# An antibody Fv against NADH-quinone oxidoreductase subunit F

The target, NADH-quinone oxidoreductase subunit F: MKIKVCIGSACHVKGSRRVVEGLQYQIAERKLKDKINLGGVFCMGRCEEGVCVTVDDKFYSVAPDKVKEFFETEVLPLVK

The starting Fv, with VH and VL each numbered sequentially: VH: EVKLVESEGGLVQPGSSMKFSCTASGFTFDDYIMAWVRQVPGKGLEWVANILWTEEVTDYLDSLKSRFIISRDNAKNILYLQMSSLKSEDTATYYCARAAHKGDMDYWGQGTTLTVSS VL: DIVMTQSQKFMSTSVGDRVSVTCKASQNIRNALAWYQQKPGQSPKALIYSATNRLSGVPDRFTGSGSGTDFTLTINNVQSEDLAYFCQQLKNYPLTFGGGTKLEIK

Folding the sequences together gives this model.
Amino acid sequence: MKIKVCIGSACHVKGSRRVVEGLQYQIAERKLKDKINLGGVFCMGRCEEGVCVTVDDKFYSVAPDKVKEFFETEVLPLVK
Amino acid sequence: EVKLVESEGGLVQPGSSMKFSCTASGFTFDDYIMAWVRQVPGKGLEWVANILWTEEVTDYLDSLKSRFIISRDNAKNILYLQMSSLKSEDTATYYCARAAHKGDMDYWGQGTTLTVSS
Amino acid sequence: DIVMTQSQKFMSTSVGDRVSVTCKASQNIRNALAWYQQKPGQSPKALIYSATNRLSGVPDRFTGSGSGTDFTLTINNVQSEDLAYFCQQLKNYPLTFGGGTKLEIK
Repeated sequence: MKIKVCIGSACHVKGSRRVVEGLQYQIAERKLKDKINLGGVFCMGRCEEGVCVTVDDKFYSVAPDKVKEFFETEVLPLVK
Repeated sequence: EVKLVESEGGLVQPGSSMKFSCTASGFTFDDYIMAWVRQVPGKGLEWVANILWTEEVTDYLDSLKSRFIISRDNAKNILYLQMSSLKSEDTATYYCARAAHKGDMDYWGQGTTLTVSS
Repeated sequence: DIVMTQSQKFMSTSVGDRVSVTCKASQNIRNALAWYQQKPGQSPKALIYSATNRLSGVPDRFTGSGSGTDFTLTINNVQSEDLAYFCQQLKNYPLTFGGGTKLEIK
């Protein structure tokens, strides 16, 4: 499973660092480092309210304070 | 003044390991994404790996992922590249680079040369 | 992988000339492109980000243009010998570079 977080200028202002760190924490707490590859990309080409995130190319807009909820609802069910 | 200084290069045999360090100064190190880029003399540049502000979020050139580890020590302002199972095709000048928010490498070290030869 | 092609490996020019260095992406990268200059014996120096934006301190004789797959670095008033220019795409990993274009100054 590949999770990409947009780290370009607009998403940086929206708090992409908090989203990356929140996802990293969730992956580590559940010992999923061998199953989930977390990375950052500089260009996603979308203008959204939250931070742009993809999970296996499916697009999401994630607020920095909603990372745990996002992980539990959209990521965990897809982990094999 | 932004400054990136790579550790001394070397001559090693195939199958050896090597670790480069890059000491950063003149900017807030843990605010920046860092990268390694390599170049065979007289040839093009090849992106090796990125590491985000966090010490564990990394991306690699797929062919190198099993043998190369990028890491950073934000307390010491040092970027690392651990290389194992070295091959002759890994012979290159290795550059430490800082990535700006659009991903362009806005500052580069002077480079350090690895030679892998039997 | 996104392949970046600089079809001209070498270009002959003279001091004061206007020259265009081209770069072609194997797929649409929108504007996610950077240009670099490398002088002999030196590390690369970033010139352009997001295809068209000069970095701070880069002279306005360097102009980036293009989007999608076809990109150009235009250099007015060429001033140095044995310079190399490289493009890099930043849309997807791996963050690939073009093969480079060297200017040969007469």

All structures and effects on binding described here were computed, and none has been tested by experiment.

## The VH loops and the target helix

The first trial combined VH D31Q, W53Y and A100I, one replacement in each heavy-chain CDR, and predicted binding was greatly reduced. In the starting design, VH Asp31 formed a salt bridge with Arg17 on the target helix, VH Trp53 lay against target Ile7, Arg17 and Val20, and VH Ala100 grazed target Phe42. The variant could not be placed reliably, so its contacts were unknown. Losing a charge pair while shrinking the neighboring aromatic ring was a plausible cause.

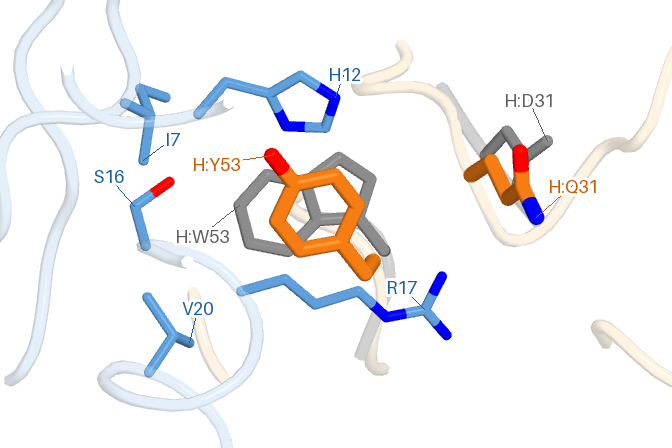
VH W53Y and D31Q near target Ile7, Arg17 and Val20, with old side chains in gray, new ones in orange and target residues in blue. Throughout, dashed lines are the polar contacts of just the one model drawn; the text follows the consensus of the predictions, so the two can differ.

In the second trial, VH E56G in CDR-H2 increased predicted affinity. VH Glu56 had made a hydrogen bond to target Gln24 and a salt bridge with target Lys33, whereas glycine scarcely reached Gln24. The backbone of neighboring VH Glu55 now bonded to that glutamine, although VL Ala32 lost its packing against target Cys43. The flexibility of glycine may have let the loop settle against the helix, and an exposed salt bridge often contributes little because its partners are well solvated when apart. This variant became the parent sequence, the basis for further replacements and comparisons.

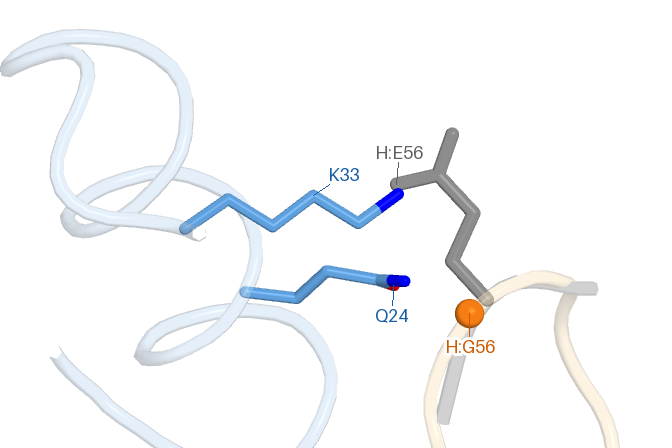
VH E56G beside target Gln24 and Lys33.

## The nonpolar surface around target Ile7 and Phe42

VH I33N and T58V, tested with VL R30E in the third trial, were predicted to destabilize the complex severely. VH Ile33 in CDR-H1 had packed against target Ile7 and Phe42, and asparagine only brushed them. VH position 58 and VL position 30 stayed at the margins of the interface. Elsewhere, VH Glu55 lost its bond to target Gln24, and VH Val57 and His101 drew away from target Val20 and His12, respectively. A polar amide probably suited this nonpolar patch poorly, although the VL charge reversal could also have contributed.

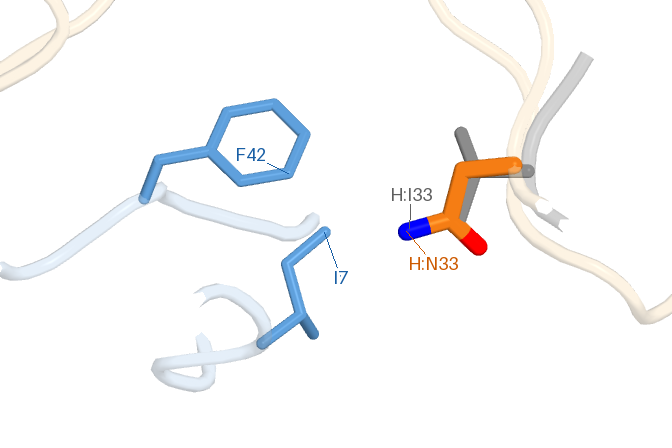
VH I33N facing target Ile7 and Phe42.

The fourth trial introduced VH I33L and K102M with VL Y93L, and the variant was predicted to bind worse. VH Leu33 kept the contact with target Phe42 but not Ile7, while VH Met102 lay closer against target Ser9 than lysine had. In CDR-L3, VL Tyr93 had covered Gly40 and Val41 of a target strand and hydrogen-bonded to the Gly40 backbone. Leucine, with neither ring nor hydroxyl, retained only the Val41 contact. Hydrophobic character alone seemed insufficient without the matching shape.

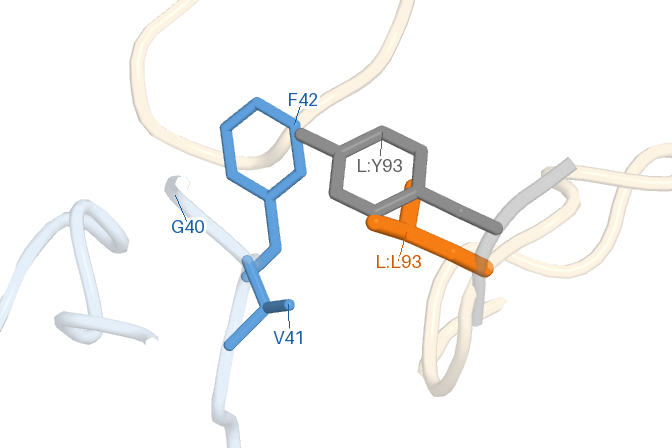
VL Y93L alongside target Gly40, Val41 and Phe42.

## The helix face at target Arg17 and Val20

With VH D30E, VH W53E and VL L95F in the fifth trial, predicted affinity decreased sharply. In the parent sequence, the backbone of VH Asp30 bonded to target Arg17, VH Trp53 covered the adjoining surface, and VL Leu95 lightly touched target Phe42. No dependable arrangement emerged for the variant, so the loss could not be traced to particular contacts.

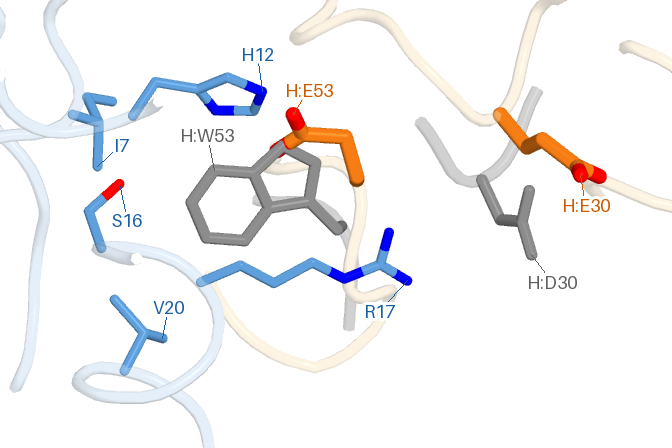
VH W53E and D30E near target Ile7, Ser16, Arg17 and Val20.

The sixth trial made VH W53E alone, and predicted binding was reduced. Glutamate still lay against target Arg17, but formed no salt bridge and gave up the contacts of tryptophan with target Ile7 and Val20. New packing between VH Leu52 and target Gly40 did not compensate. This site apparently favored a broad nonpolar surface over a charge complementary to the arginine. The loss was smaller than in the fifth trial, suggesting that the other replacements there had added to the cost.

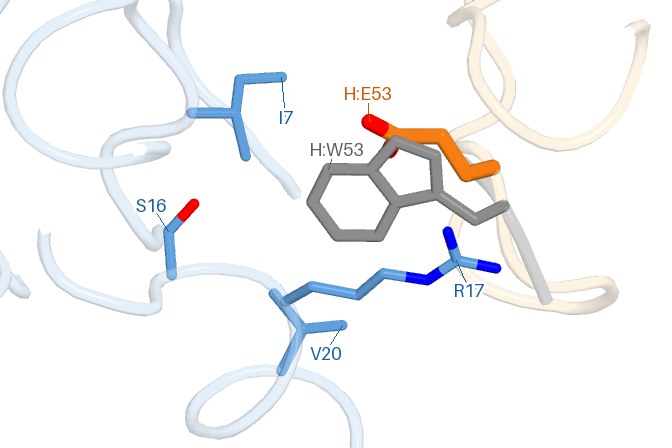
VH W53E among target Ile7, Ser16, Arg17 and Val20.

## The target strand and the loop beyond it

The seventh trial joined VH V57A to VL L90F and K91R, a combination predicted to stabilize the complex. VH Val57 had contacted target Val20, Leu38 and Gly39, and alanine kept only Leu38. However, VH Thr58 now formed a main-chain hydrogen bond with target Leu38, while VH Asp59 packed against target Gly39 and VH Thr54 against target Gln24. The smaller side chain may have let CDR-H2 approach the strand.

In CDR-L3, VL Arg91 bonded to the backbone of target Cys43, which lysine had hardly reached, and VL Phe90 skimmed target Phe42 as leucine had. VH Ile33 lost its packing against target Phe42, and VL Tyr93 its bond to target Gly40. All three replacements entered the parent sequence, their separate contributions unresolved.

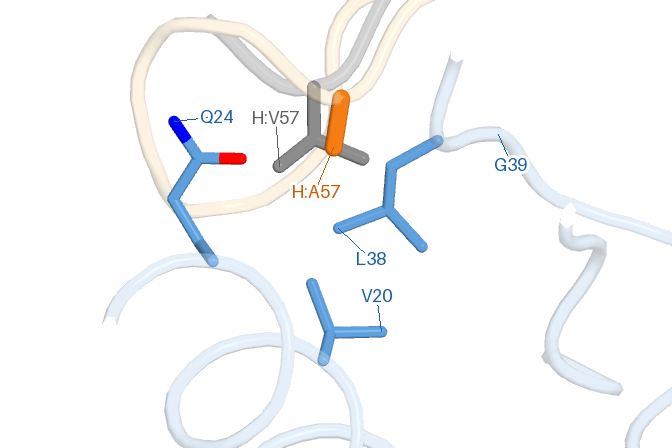
VH V57A near target Val20, Gln24, Leu38 and Gly39.

VH G103A with VL R91F and Y93F, the eighth trial, decreased predicted affinity. VH Ala103 and VL Phe90 both gained packing against target Phe42. VL Phe91 lay against target Cys43 and bonded to it through the main chain, replacing the bond made by arginine. VL Phe93 added target Val41 to the contacts tyrosine had made with Gly40 and Phe42. These apparent gains did not explain the outcome.

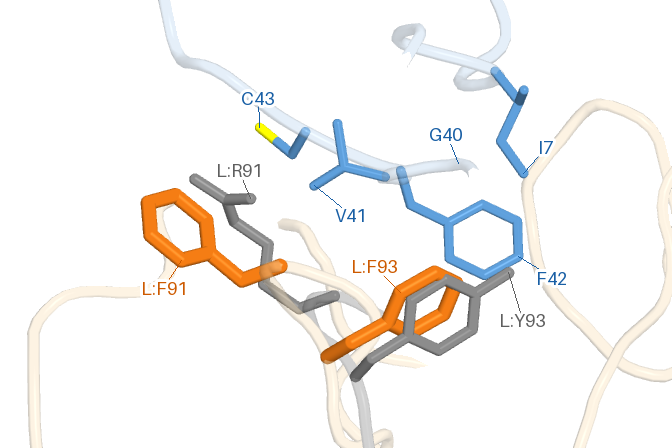
VL Y93F and R91F along target Gly40, Val41, Phe42 and Cys43.

In the ninth trial, VH A99L in CDR-H3 left predicted binding essentially unchanged. Alanine had made no lasting contact, and leucine just reached target Phe42. Meanwhile, VH Thr54 exchanged packing against target Gln24 for a hydrogen bond. The added nonpolar contact was probably too slight to matter, and the parent sequence was retained.

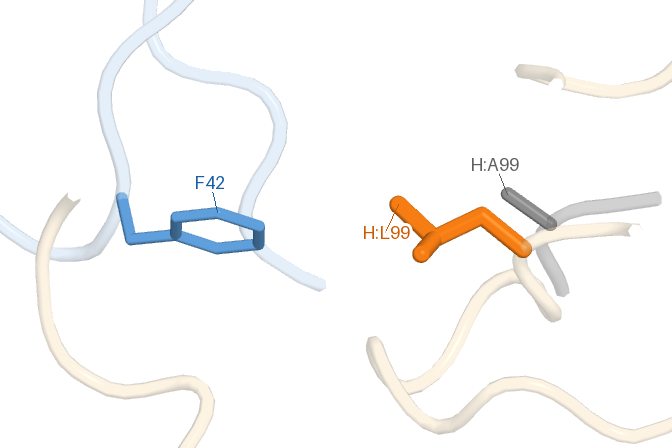
VH A99L beside target Phe42.

## CDR-H2 between helix and strand

The tenth trial introduced VH I33F, L52F and E55W, and the variant was predicted to bind far worse. In the parent sequence, VH Ile33 lay at the edge of target Ile7, VH Leu52 rested on target Ile7 and Val20, and the VH Glu55 backbone bonded to target Gln24. The variant had no well-defined binding position. Three larger aromatic side chains may have overcrowded these loops.

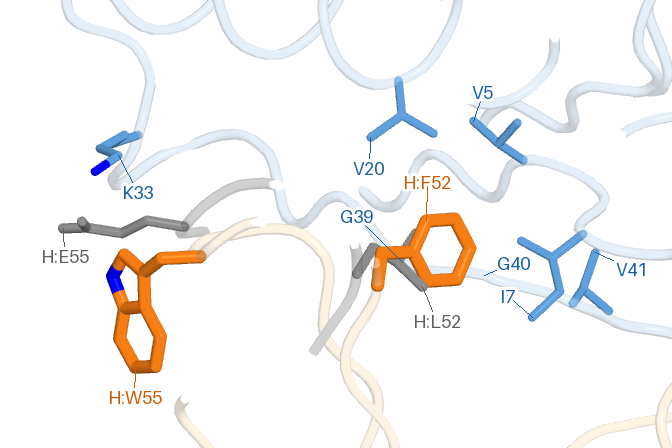
VH L52F and E55W with target Ile7, Val20, Lys33 and Gly40.

VH W53Q, A57D and G103D followed in the eleventh trial and greatly reduced predicted binding. They replaced the tryptophan covering target Ile7, Arg17 and Val20, the alanine against target Leu38, and the glycine near target Phe42. Again the modeled complex was too uncertain to assign new contacts. Each replacement put a polar or charged group where the parent faced nonpolar side chains, so the cost of shedding water was a likely factor.

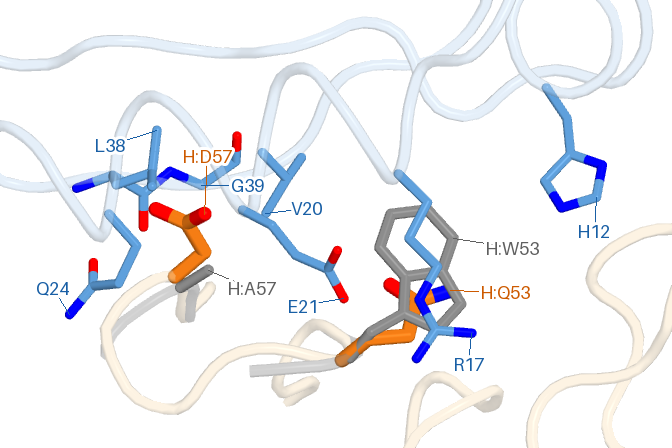
VH W53Q and A57D, overlaid on the parent's binding position, near target Arg17, Val20, Gln24 and Leu38.

For the twelfth trial, comprising VH L52F and G56D with the reversion VL F90L, predicted affinity fell steeply. VH Phe52 kept the contacts with target Ile7 and Val20 and added Gly39 and Gly40. VH Asp56 restored a salt bridge with target Lys33, VL Leu90 packed against target Phe42, and VL Asn92 bonded to target Lys4. However, the backbone bonds from VH Glu55 to target Gln24 and from VH Thr58 to target Leu38 disappeared. The larger CDR-H2 side chains may have gained their contacts by displacing a more valuable main-chain fit.

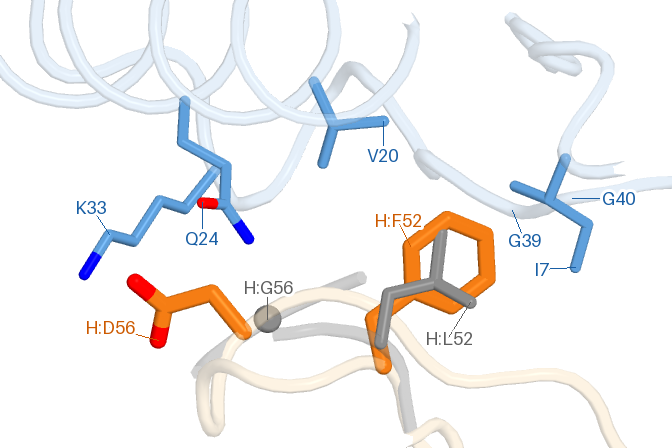
VH L52F and G56D near target Ile7, Val20, Gln24, Lys33 and Gly39.

## CDR-H3 and CDR-L3 around target Phe42

The thirteenth trial combined VH Y32S and A99L with VL L95M, and predicted binding improved. VH Leu99 packed against target Phe42, where alanine had made no stable contact, while VL Met95 touched that ring less than leucine had. Neither residue at VH position 32 engaged the target consistently. VH His101 gained a hydrogen bond to the backbone of target Ile7, VH Leu52 reached target Gly40, and VH Thr54 switched from packing to hydrogen bonding with target Gln24. VH Trp53 lost its packing against target Ile7, and VL Arg91 its bond to target Cys43.

Because VH A99L alone had been neutral, the gain appeared to require at least one accompanying replacement, perhaps to let CDR-H3 shift. All three were carried into the parent sequence.

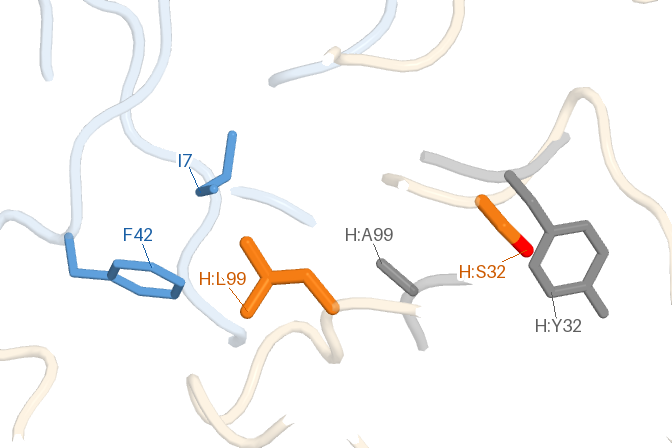
VH A99L and Y32S with target Ile7 and Phe42.

VH T54N with VL F90M and M95L, in the fourteenth trial, was predicted to destabilize the complex. VH Asn54 preserved the hydrogen bond to target Gln24. VL Phe90 had been packed against target Phe42 in this parent, but methionine only grazed the ring, and VL Leu95 lost even the light contact of Met95. Packing of VH Leu52 against target Gly40 and VL Ala32 against target Met44 also lapsed. A looser enclosure of Phe42 was one possible explanation.

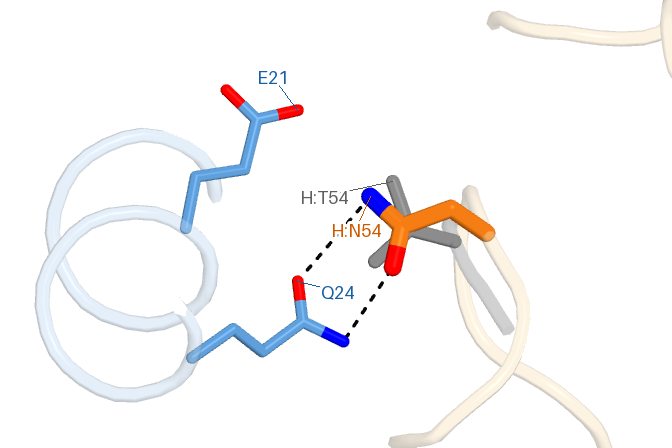
VH T54N beside target Glu21 and Gln24.

## The CDR-H2 turn near target Gln24 and Leu38

In the fifteenth trial, VH A57L, K102Y and G103L caused a large decrease in predicted affinity. VH Leu57 reached beyond target Leu38 to Val20 and Gln24, and VH Tyr102 lay against target Ser9 as lysine had. VH Leu103 and VL Met95 gained packing against target Phe42. Yet VH Thr58 lost its backbone bonds to target Lys2 and Leu38, and VH Leu52 left target Gly40. As in the twelfth trial, added bulk may have lifted CDR-H2 off the strand.

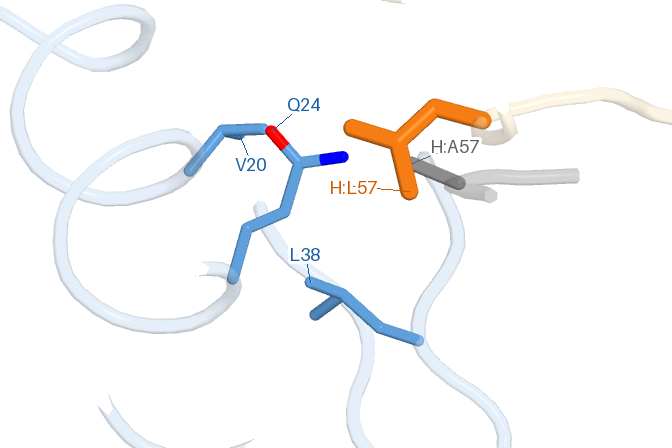
VH A57L among target Val20, Gln24 and Leu38.

The sixteenth trial made VH I33L, G56M and L99V, and the variant was predicted to bind worse. VH Leu33 contacted target Phe42 as well as Ile7, and VH Val99 stayed against Phe42. Where glycine had made little contact, VH Met56 spread over target Gln24, Ile27 and Lys33 and bonded to Gln24 through its backbone. Some earlier contacts returned, including that of VH Trp53 with target Ile7, but hydrogen bonds from VH Glu55 to target Gln24 and from VH His101 to target His12 were lost. Those losses may have outweighed the extra packing.

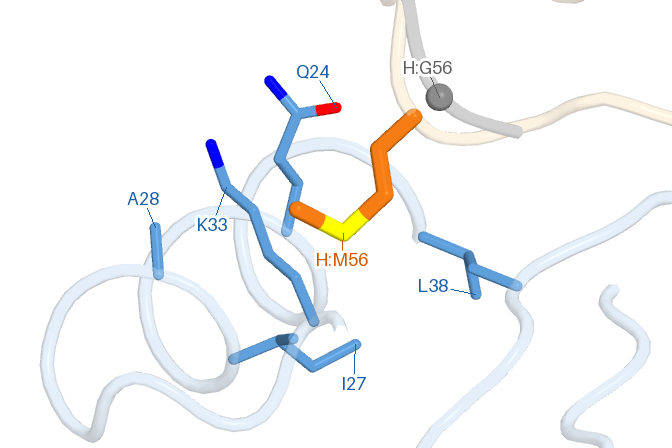
VH G56M near target Gln24, Ile27, Lys33 and Leu38.

## The interface as a whole

The best design came from the thirteenth trial and was predicted to bind far better than the starting Fv. It carried VH Y32S, E56G, V57A and A99L with VL L90F, K91R and L95M.

Its sequence: VH: EVKLVESEGGLVQPGSSMKFSCTASGFTFDDSIMAWVRQVPGKGLEWVANILWTEGATDYLDSLKSRFIISRDNAKNILYLQMSSLKSEDTATYYCARLAHKGDMDYWGQGTTLTVSS VL: DIVMTQSQKFMSTSVGDRVSVTCKASQNIRNALAWYQQKPGQSPKALIYSATNRLSGVPDRFTGSGSGTDFTLTINNVQSEDLAYFCQQFRNYPMTFGGGTKLEIK

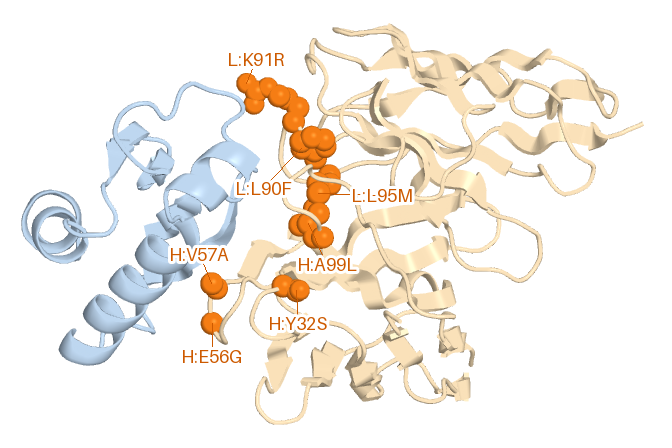
The final complex, with the target in pale blue, the Fv in pale orange and side chains that differ from the start as orange spheres.

At the target helix, the predictions favored a large aromatic residue, VH Trp53, over target Arg17 and Val20. Polar contacts flanked it, from VH Asp30 and Asp31 to target Arg17 and from VH Thr54 and the Glu55 backbone to target Gln24. Aliphatic VH Ile33 and Leu52 covered target Ile7, and every combination that altered either fared worse.

Along the target strand, the predictions favored a compact CDR-H2, with glycine at VH 56 and, less certainly, alanine at VH 57. VH Thr58 paired with the backbone of target Leu38, and VH Asp59 formed a salt bridge with target Lys2. Target Phe42 was enclosed by VH Leu99 and the aromatic VL Phe90 and Tyr93. VH His101 supplied hydrogen bonds to target Ile7, Ser9 and His12, while VL Arg30, Ala32 and Arg91 bordered target Met44.

The predictions disfavored polar replacements over the nonpolar patches and larger side chains at VH 56, 57 and 103, although most of that evidence came from combined replacements. Above all, extra side-chain contacts did not improve predicted binding when the backbone hydrogen bonds of CDR-H2 were lost in exchange.